Scientist: The target is a bacterial restriction endonuclease: MNLIKPNYNKGISYPVYSSQTKNKGLVGYYKDYLFENSITWTTDGANAGDVNYRLGKFYCTNVCGVLINQDGYCNICVAELINSVSKNYVSYVGNPKLMNGVMSEIKITFPSIQEQIKISNFLLKLDEKINFETKLLTQYENQKKYLLQNLFV

The starting design is a 77-residue minibinder: ESYDLSDLDGGEIPLPIKDGSTFTLYVIPGKDGSPIYLLIDEDSMEALEIEAATWKEALKAAVQYLKNNGKPLEVEI

Here is the predicted structure of the unmutated complex.
Amino acid sequence: MNLIKPNYNKGISYPVYSSQTKNKGLVGYYKDYLFENSITWTTDGANAGDVNYRLGKFYCTNVCGVLINQDGYCNICVAELINSVSKNYVSYVGNPKLMNGVMSEIKITFPSIQEQIKISNFLLKLDEKINFETKLLTQYENQKKYLLQNLFV
Amino acid sequence: ESYDLSDLDGGEIPLPIKDGSTFTLYVIPGKDGSPIYLLIDEDSMEALEIEAATWKEALKAAVQYLKNNGKPLEVEI
Repeated sequence: MNLIKPNYNKGISYPVYSSQTKNKGLVGYYKDYLFENSITWTTDGANAGDVNYRLGKFYCTNVCGVLINQDGYCNICVAELINSVSKNYVSYVGNPKLMNGVMSEIKITFPSIQEQIKISNFLLKLDEKINFETKLLTQYENQKKYLLQNLFV
Repeated sequence: ESYDLSDLDGGEIPLPIKDGSTFTLYVIPGKDGSPIYLLIDEDSMEALEIEAATWKEALKAAVQYLKNNGKPLEVEI
């Protein structure tokens, strides 16, 4: 029987990303990581060309690519700029694909690094607010569902 | 610098269970470039490593593991 290795240290686990749009591609957690503070994109499937900035240490599956830059050009601003055009480069012959060769040839004009930092900080705060409001909406929807289920007893 | 993982064999395959839960088998790159196969419970999101030499062997092992732990697949493969 194959050995299943439990995560002994549950306080140290890292996100694993794949091609799903649910949870922004988060599919699980693993005890180790290979990438850090980098941009991922979906290389294969219906969501090919989907681009996300990934803060912190992570893994991704074989249907993803990773953009790595040590000079600060991997940030939320750059990820969103690439995401705004990446779908135009997806090949739809057979299974949708955006492979490394095509990704590396996409040309985008970037603002200065200082402007990228400002834009990235703004987008981060906006994402935090969206996340908060989404959770609040879910709470209200659950309250409504519960009340309707119990109204006609 | 850009980097894709197309050289790894396999993909993501959902494994719906008769009890209504779903596990999915994924491939991630090992630090030496070799594949690591992860079986992930969609609900708990905890990854379980499947030791196998190939994707096909990993899939068979994952299905057998699920059967042995009371998680028979909804559709037999």

Where do they meet?

Colleague: Binder strands make backbone hydrogen bonds with target Tyr29, Asn62, Val66 and Ile68, amid aromatic and polar side chains. Every structure and change in binding here is computed rather than measured.

Scientist: Call the best design so far the parent. What do binder substitutions p.Glu1Arg and p.Lys31Thr do?

Colleague: Predicted binding is essentially unchanged, so the parent stays. Arg1 keeps the backbone bond to target Ile68, while Thr31 gives up a salt bridge to target Asp32, which may therefore be dispensable.

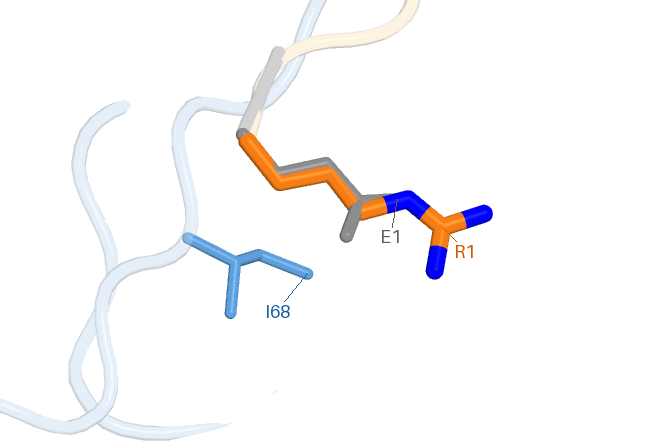
Binder p.Glu1Arg beside target Ile68, with the old side chain gray, the new orange and target residues blue. Throughout, dashed lines are the polar contacts of just the one model drawn; the text follows the consensus of the predictions, so the two can differ.

Scientist: What about p.Met45Trp with p.Leu48Tyr?

Colleague: The modelled interface deteriorates. Trp45 reaches target Asn23 but loses methionine's packing against target Val27 and backbone pairing with Tyr29. Tyr48 meets target Pro6, and binder Ala47 pairs with target Asn7, suggesting that the bulkier strand shifts.

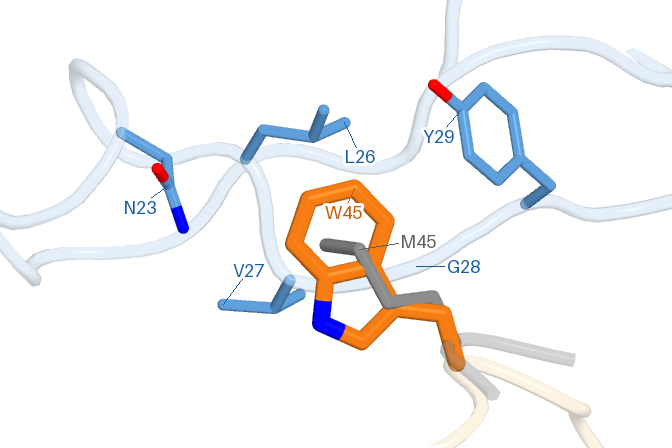
Binder p.Met45Trp with target Asn23 and Leu26 through Tyr29.

Scientist: And p.Val27Ala with p.Leu38Ala?

Colleague: They come out far behind in the prediction. Val27 lies against target Asn62 and Leu38 against target Tyr30 in the parent. Alanines may leave gaps, but the variant cannot be placed reliably enough to tell.

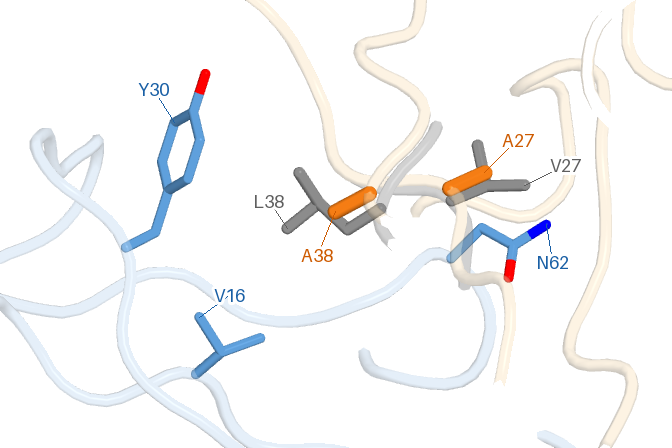
Binder p.Val27Ala and p.Leu38Ala with target Val16, Tyr30 and Asn62.

Scientist: How do p.Glu12Lys and p.Ala47Glu fare?

Colleague: They are predicted to impair binding severely, leaving no trustworthy arrangement. The parent's Glu12 hydrogen-bonds to target Ser18, Ser19 and Gln20, and lysine's side chain cannot accept such bonds. Ala47 pairs with target Tyr29's backbone, where added charge could also hurt.

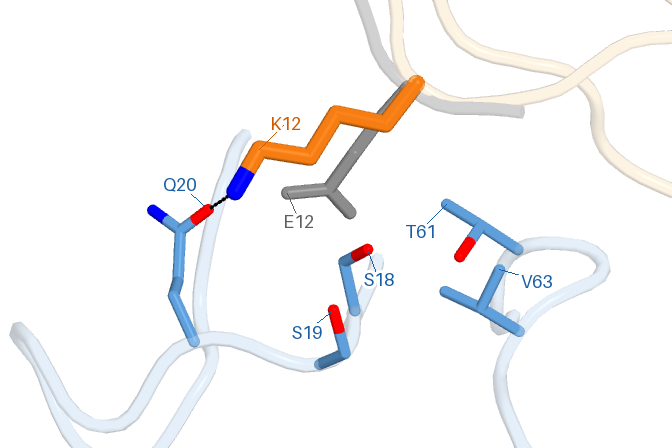
Binder p.Glu12Lys near target Ser18, Ser19 and Gln20.

Scientist: What does p.Pro29Arg do?

Colleague: It ties in the prediction and is not kept. Arginine preserves the backbone bond to target Tyr59 but loses proline's packing there and on target Leu34. Binder Leu5 gains contact with target Cys60, perhaps compensating.

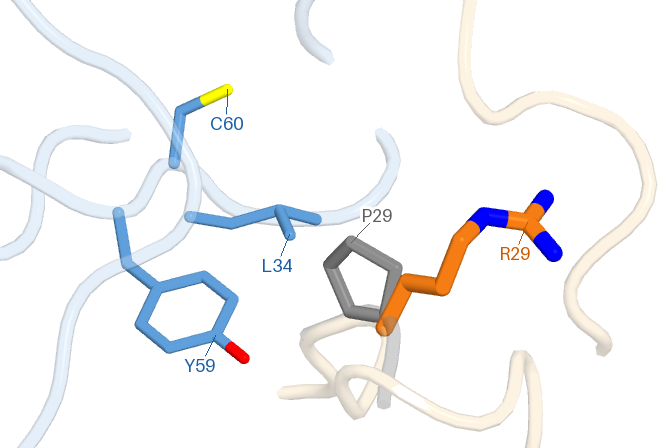
Binder p.Pro29Arg with target Leu34, Tyr59 and Cys60.

Scientist: And the trial with p.Glu49Trp and p.Asn68Tyr?

Colleague: It comes out behind in the prediction. Position 49 trades its hydrogen bond to target Tyr30 and salt bridge to target Lys31 for packing and backbone pairing with target Lys5. Binder Met45 unpairs from target Tyr29, again suggesting a displaced strand. Tyr68 only grazes the target.

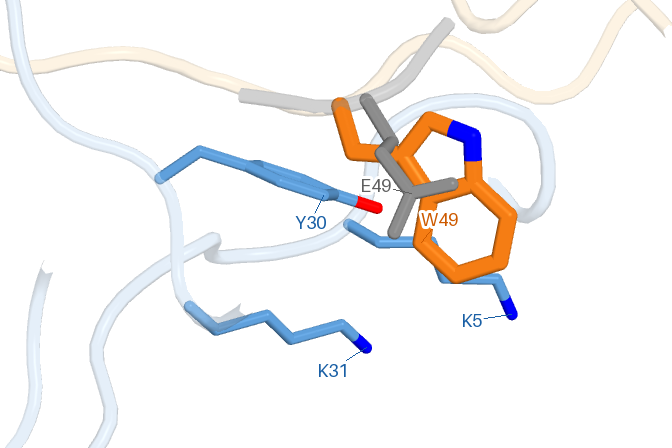
Binder p.Glu49Trp with target Lys5, Tyr30 and Lys31.

Scientist: What follows from p.Ser6Asp with p.Ile40Trp?

Colleague: The modelled interface deteriorates sharply, and the binder's placement becomes uncertain. Ser6 is peripheral in the parent, whereas Ile40 rests on target Val27 and Gly28. Tryptophan may not fit there, though neither substitution is tested alone.

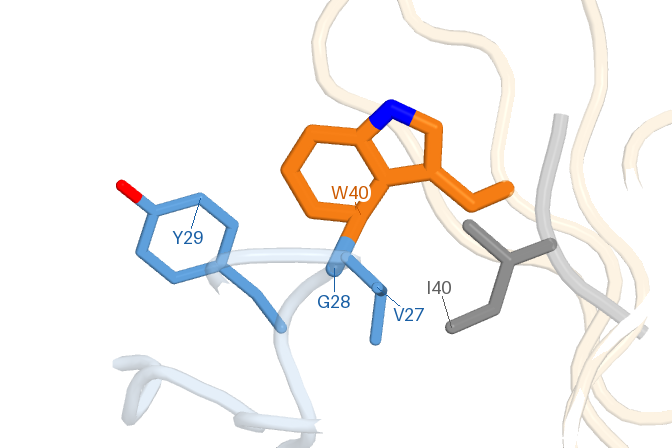
Binder p.Ile40Trp with target Val27, Gly28 and Tyr29.

Scientist: What about p.Leu48Val?

Colleague: Predicted binding holds level, and the parent stays. Either aliphatic side chain only skims target Ile4 and Lys5. Binder Met45 loses contact with target Val27 at no evident cost.

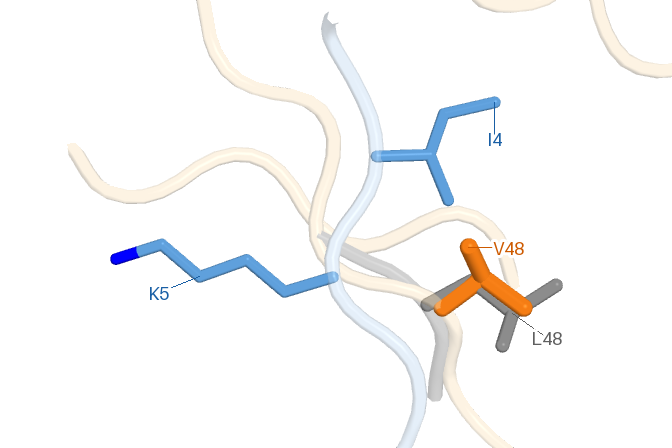
Binder p.Leu48Val beside target Ile4 and Lys5.

Scientist: And p.Ser2Ala with p.Glu46Gly?

Colleague: The pair is predicted to impair binding. Ala2 still touches target Trp41 but lacks the hydroxyl that bonds to target Asn100. Position 46 makes little contact either way, although flexible glycine could loosen its strand.

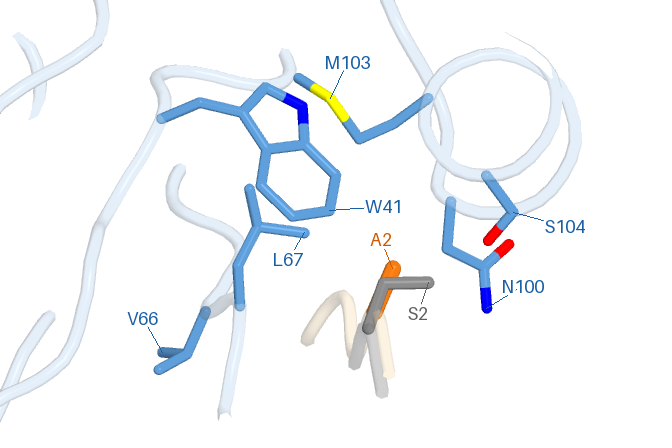
Binder p.Ser2Ala near target Trp41 and Asn100.

Scientist: How about p.Ser2Tyr with p.Tyr26Met?

Colleague: That design falls behind in the prediction. Tyr2 adds packing on target Leu67, Met103 and Ser104, but Met26 loses tyrosine's contact with target Ser18 and hydrogen bond to Gln20. Those losses may outweigh any gain.

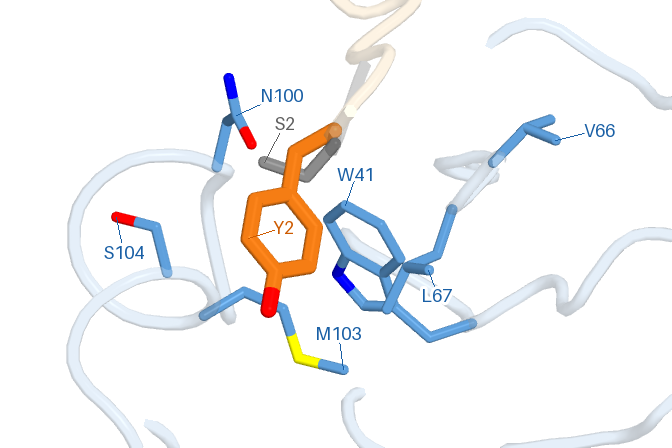
Binder p.Ser2Tyr near target Trp41, Leu67, Met103 and Ser104.

Scientist: What happens with p.Ser2Asn and p.Leu5Phe?

Colleague: The modelled interface improves, making this the parent. Asn2 adds hydrogen bonding with target Asn100 and Ser104 and touches Leu67. Phe5 retains leucine's contact with target Asn62 and reaches Phe35 and Cys60. Both the amide and the aromatic ring plausibly contribute.

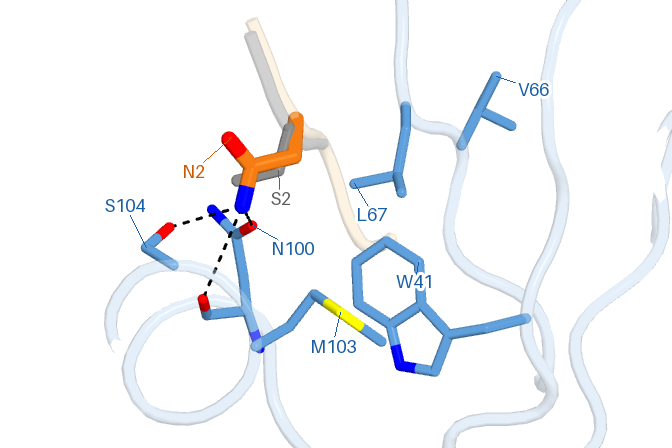
Binder p.Ser2Asn near target Leu67, Asn100 and Ser104.

Scientist: And p.Asn2Ile?

Colleague: It comes out ahead in the prediction and is kept. Isoleucine gives up the hydrogen bonds but sits against target Trp41, Leu67, Asn100 and Ser104, so nonpolar packing apparently serves here too. Binder Glu12 also gains contacts with target Val63 and Ser19's backbone.

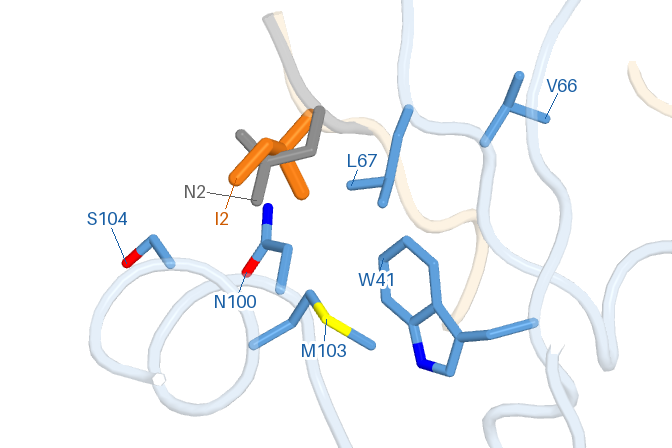
Binder p.Asn2Ile near target Trp41, Leu67 and Asn100.

Scientist: What about p.Phe5Tyr with p.Ile36Val?

Colleague: Together they are predicted to impair binding. Tyr5 still meets target Phe35 and Asn62, Val36 remains marginal, and binder Glu12 loses target Val63. Burying a hydroxyl might be costly, but the contacts give no clear cause.

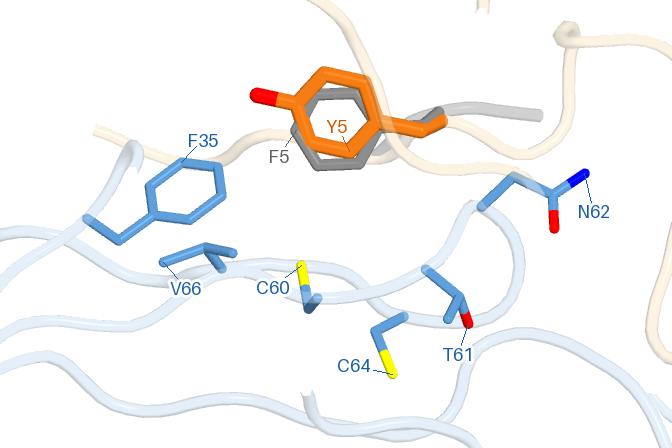
Binder p.Phe5Tyr near target Phe35, Cys60 and Asn62.

Scientist: And p.Glu1Gln with p.Ile13Gln?

Colleague: These are predicted to improve binding, and both carry forward. Gln1 keeps the backbone bond to target Ile68, and position 13 still has no lasting contact. Binder Phe5 regains target Cys60, but the result is largely unexplained.

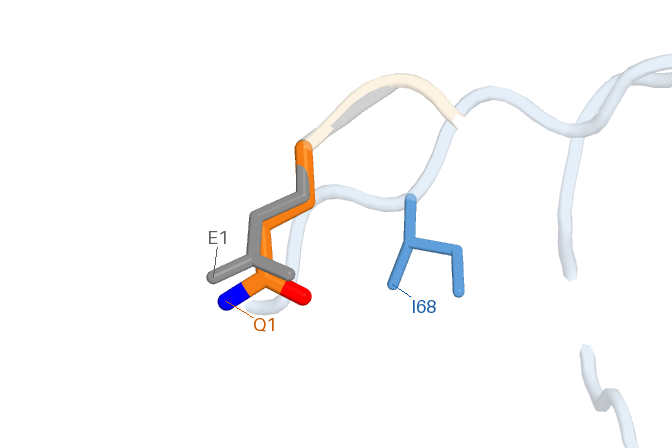
Binder p.Glu1Gln beside target Ile68.

Scientist: How do p.Ile2Asn and p.Asp9Glu fare?

Colleague: They come out ahead in the prediction, giving a new parent. Asn2 restores hydrogen bonds to target Asn100 and Ser104 while losing packing on Trp41; Glu9, like aspartate, only brushes target Asn62. Since isoleucine wins the earlier direct comparison, Glu9 or the changed background may matter.

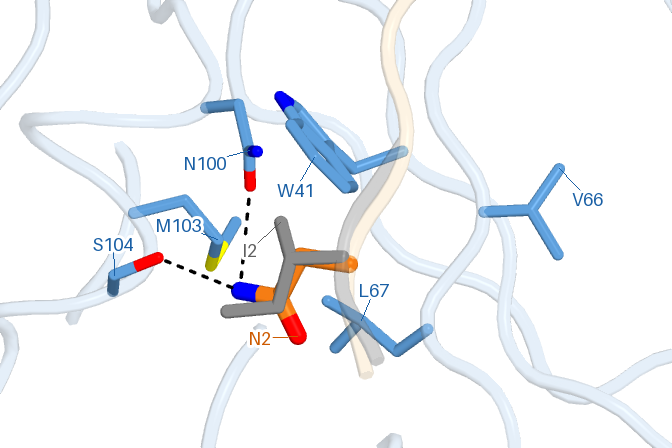
Binder p.Ile2Asn near target Trp41, Asn100 and Ser104.

Scientist: What about p.Tyr3Val with p.Leu8Trp?

Colleague: The modelled interface deteriorates. Val3 keeps backbone pairing with target Val66 but loses the ring's contact with Ile68. Trp8 touches target Asn62 without leucine's backbone bond. Either loss could be responsible.

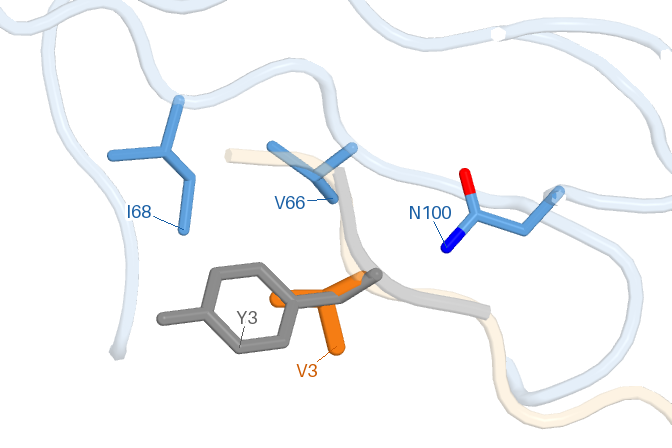
Binder p.Tyr3Val with target Val66, Ile68 and Asn100.

Scientist: And p.Lys31Ile with p.Glu46Lys?

Colleague: Predicted binding hardly moves, so neither is kept. Salt bridges from Lys31 to target Asp32 and Glu46 to target Lys10 both disappear. Perhaps water competes well for these charges, leaving the bridges little net value.

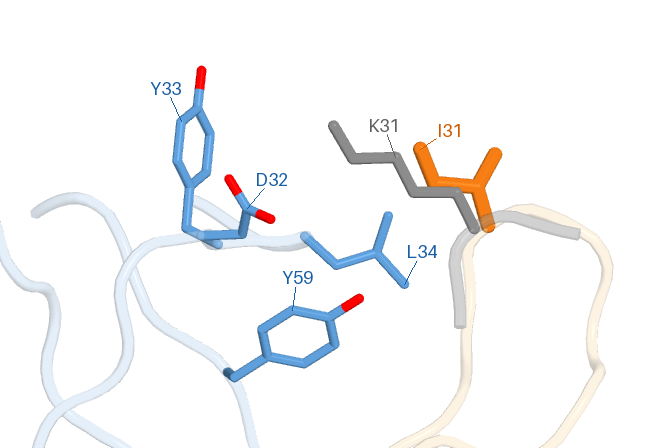
Binder p.Lys31Ile near target Asp32, Leu34 and Tyr59.

Scientist: Which design is best overall?

Colleague: The one carrying p.Glu1Gln, p.Ser2Asn, p.Leu5Phe, p.Asp9Glu and p.Ile13Gln. It comes out far ahead of the start in the prediction, with a confidently modelled interface: QNYDFSDLEGGEQPLPIKDGSTFTLYVIPGKDGSPIYLLIDEDSMEALEIEAATWKEALKAAVQYLKNNGKPLEVEI

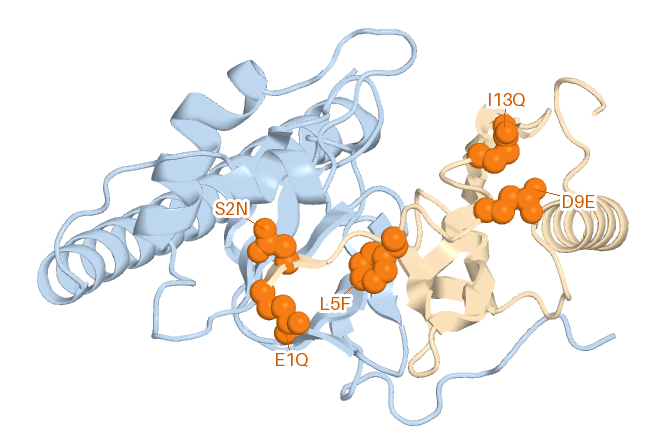
The final complex, with the target pale blue, the binder pale orange and side chains that differ from the start as orange spheres.

Scientist: So what does this target want from a binder?

Colleague: The predictions favor preserved backbone pairing with target Tyr29, Asn62, Val66 and Ile68. At binder position 2 they favor asparagine bonding to target Asn100 and Ser104, or isoleucine packing there, and at position 5 phenylalanine against target Phe35.

They also favor keeping the binder's aromatic Tyr3 and Tyr26, its acidic hydrogen-bond acceptors Glu12 and Glu49, and its medium-sized nonpolar Leu8, Val27, Leu38, Ile40 and Met45. The salt bridges from binder positions 31 and 46 look optional. Designs fall behind with tryptophan at 8, 40, 45 or 49, alanines at 27 and 38, or a reversed charge at 12, although all of these come from paired substitutions, so individual blame remains an inference.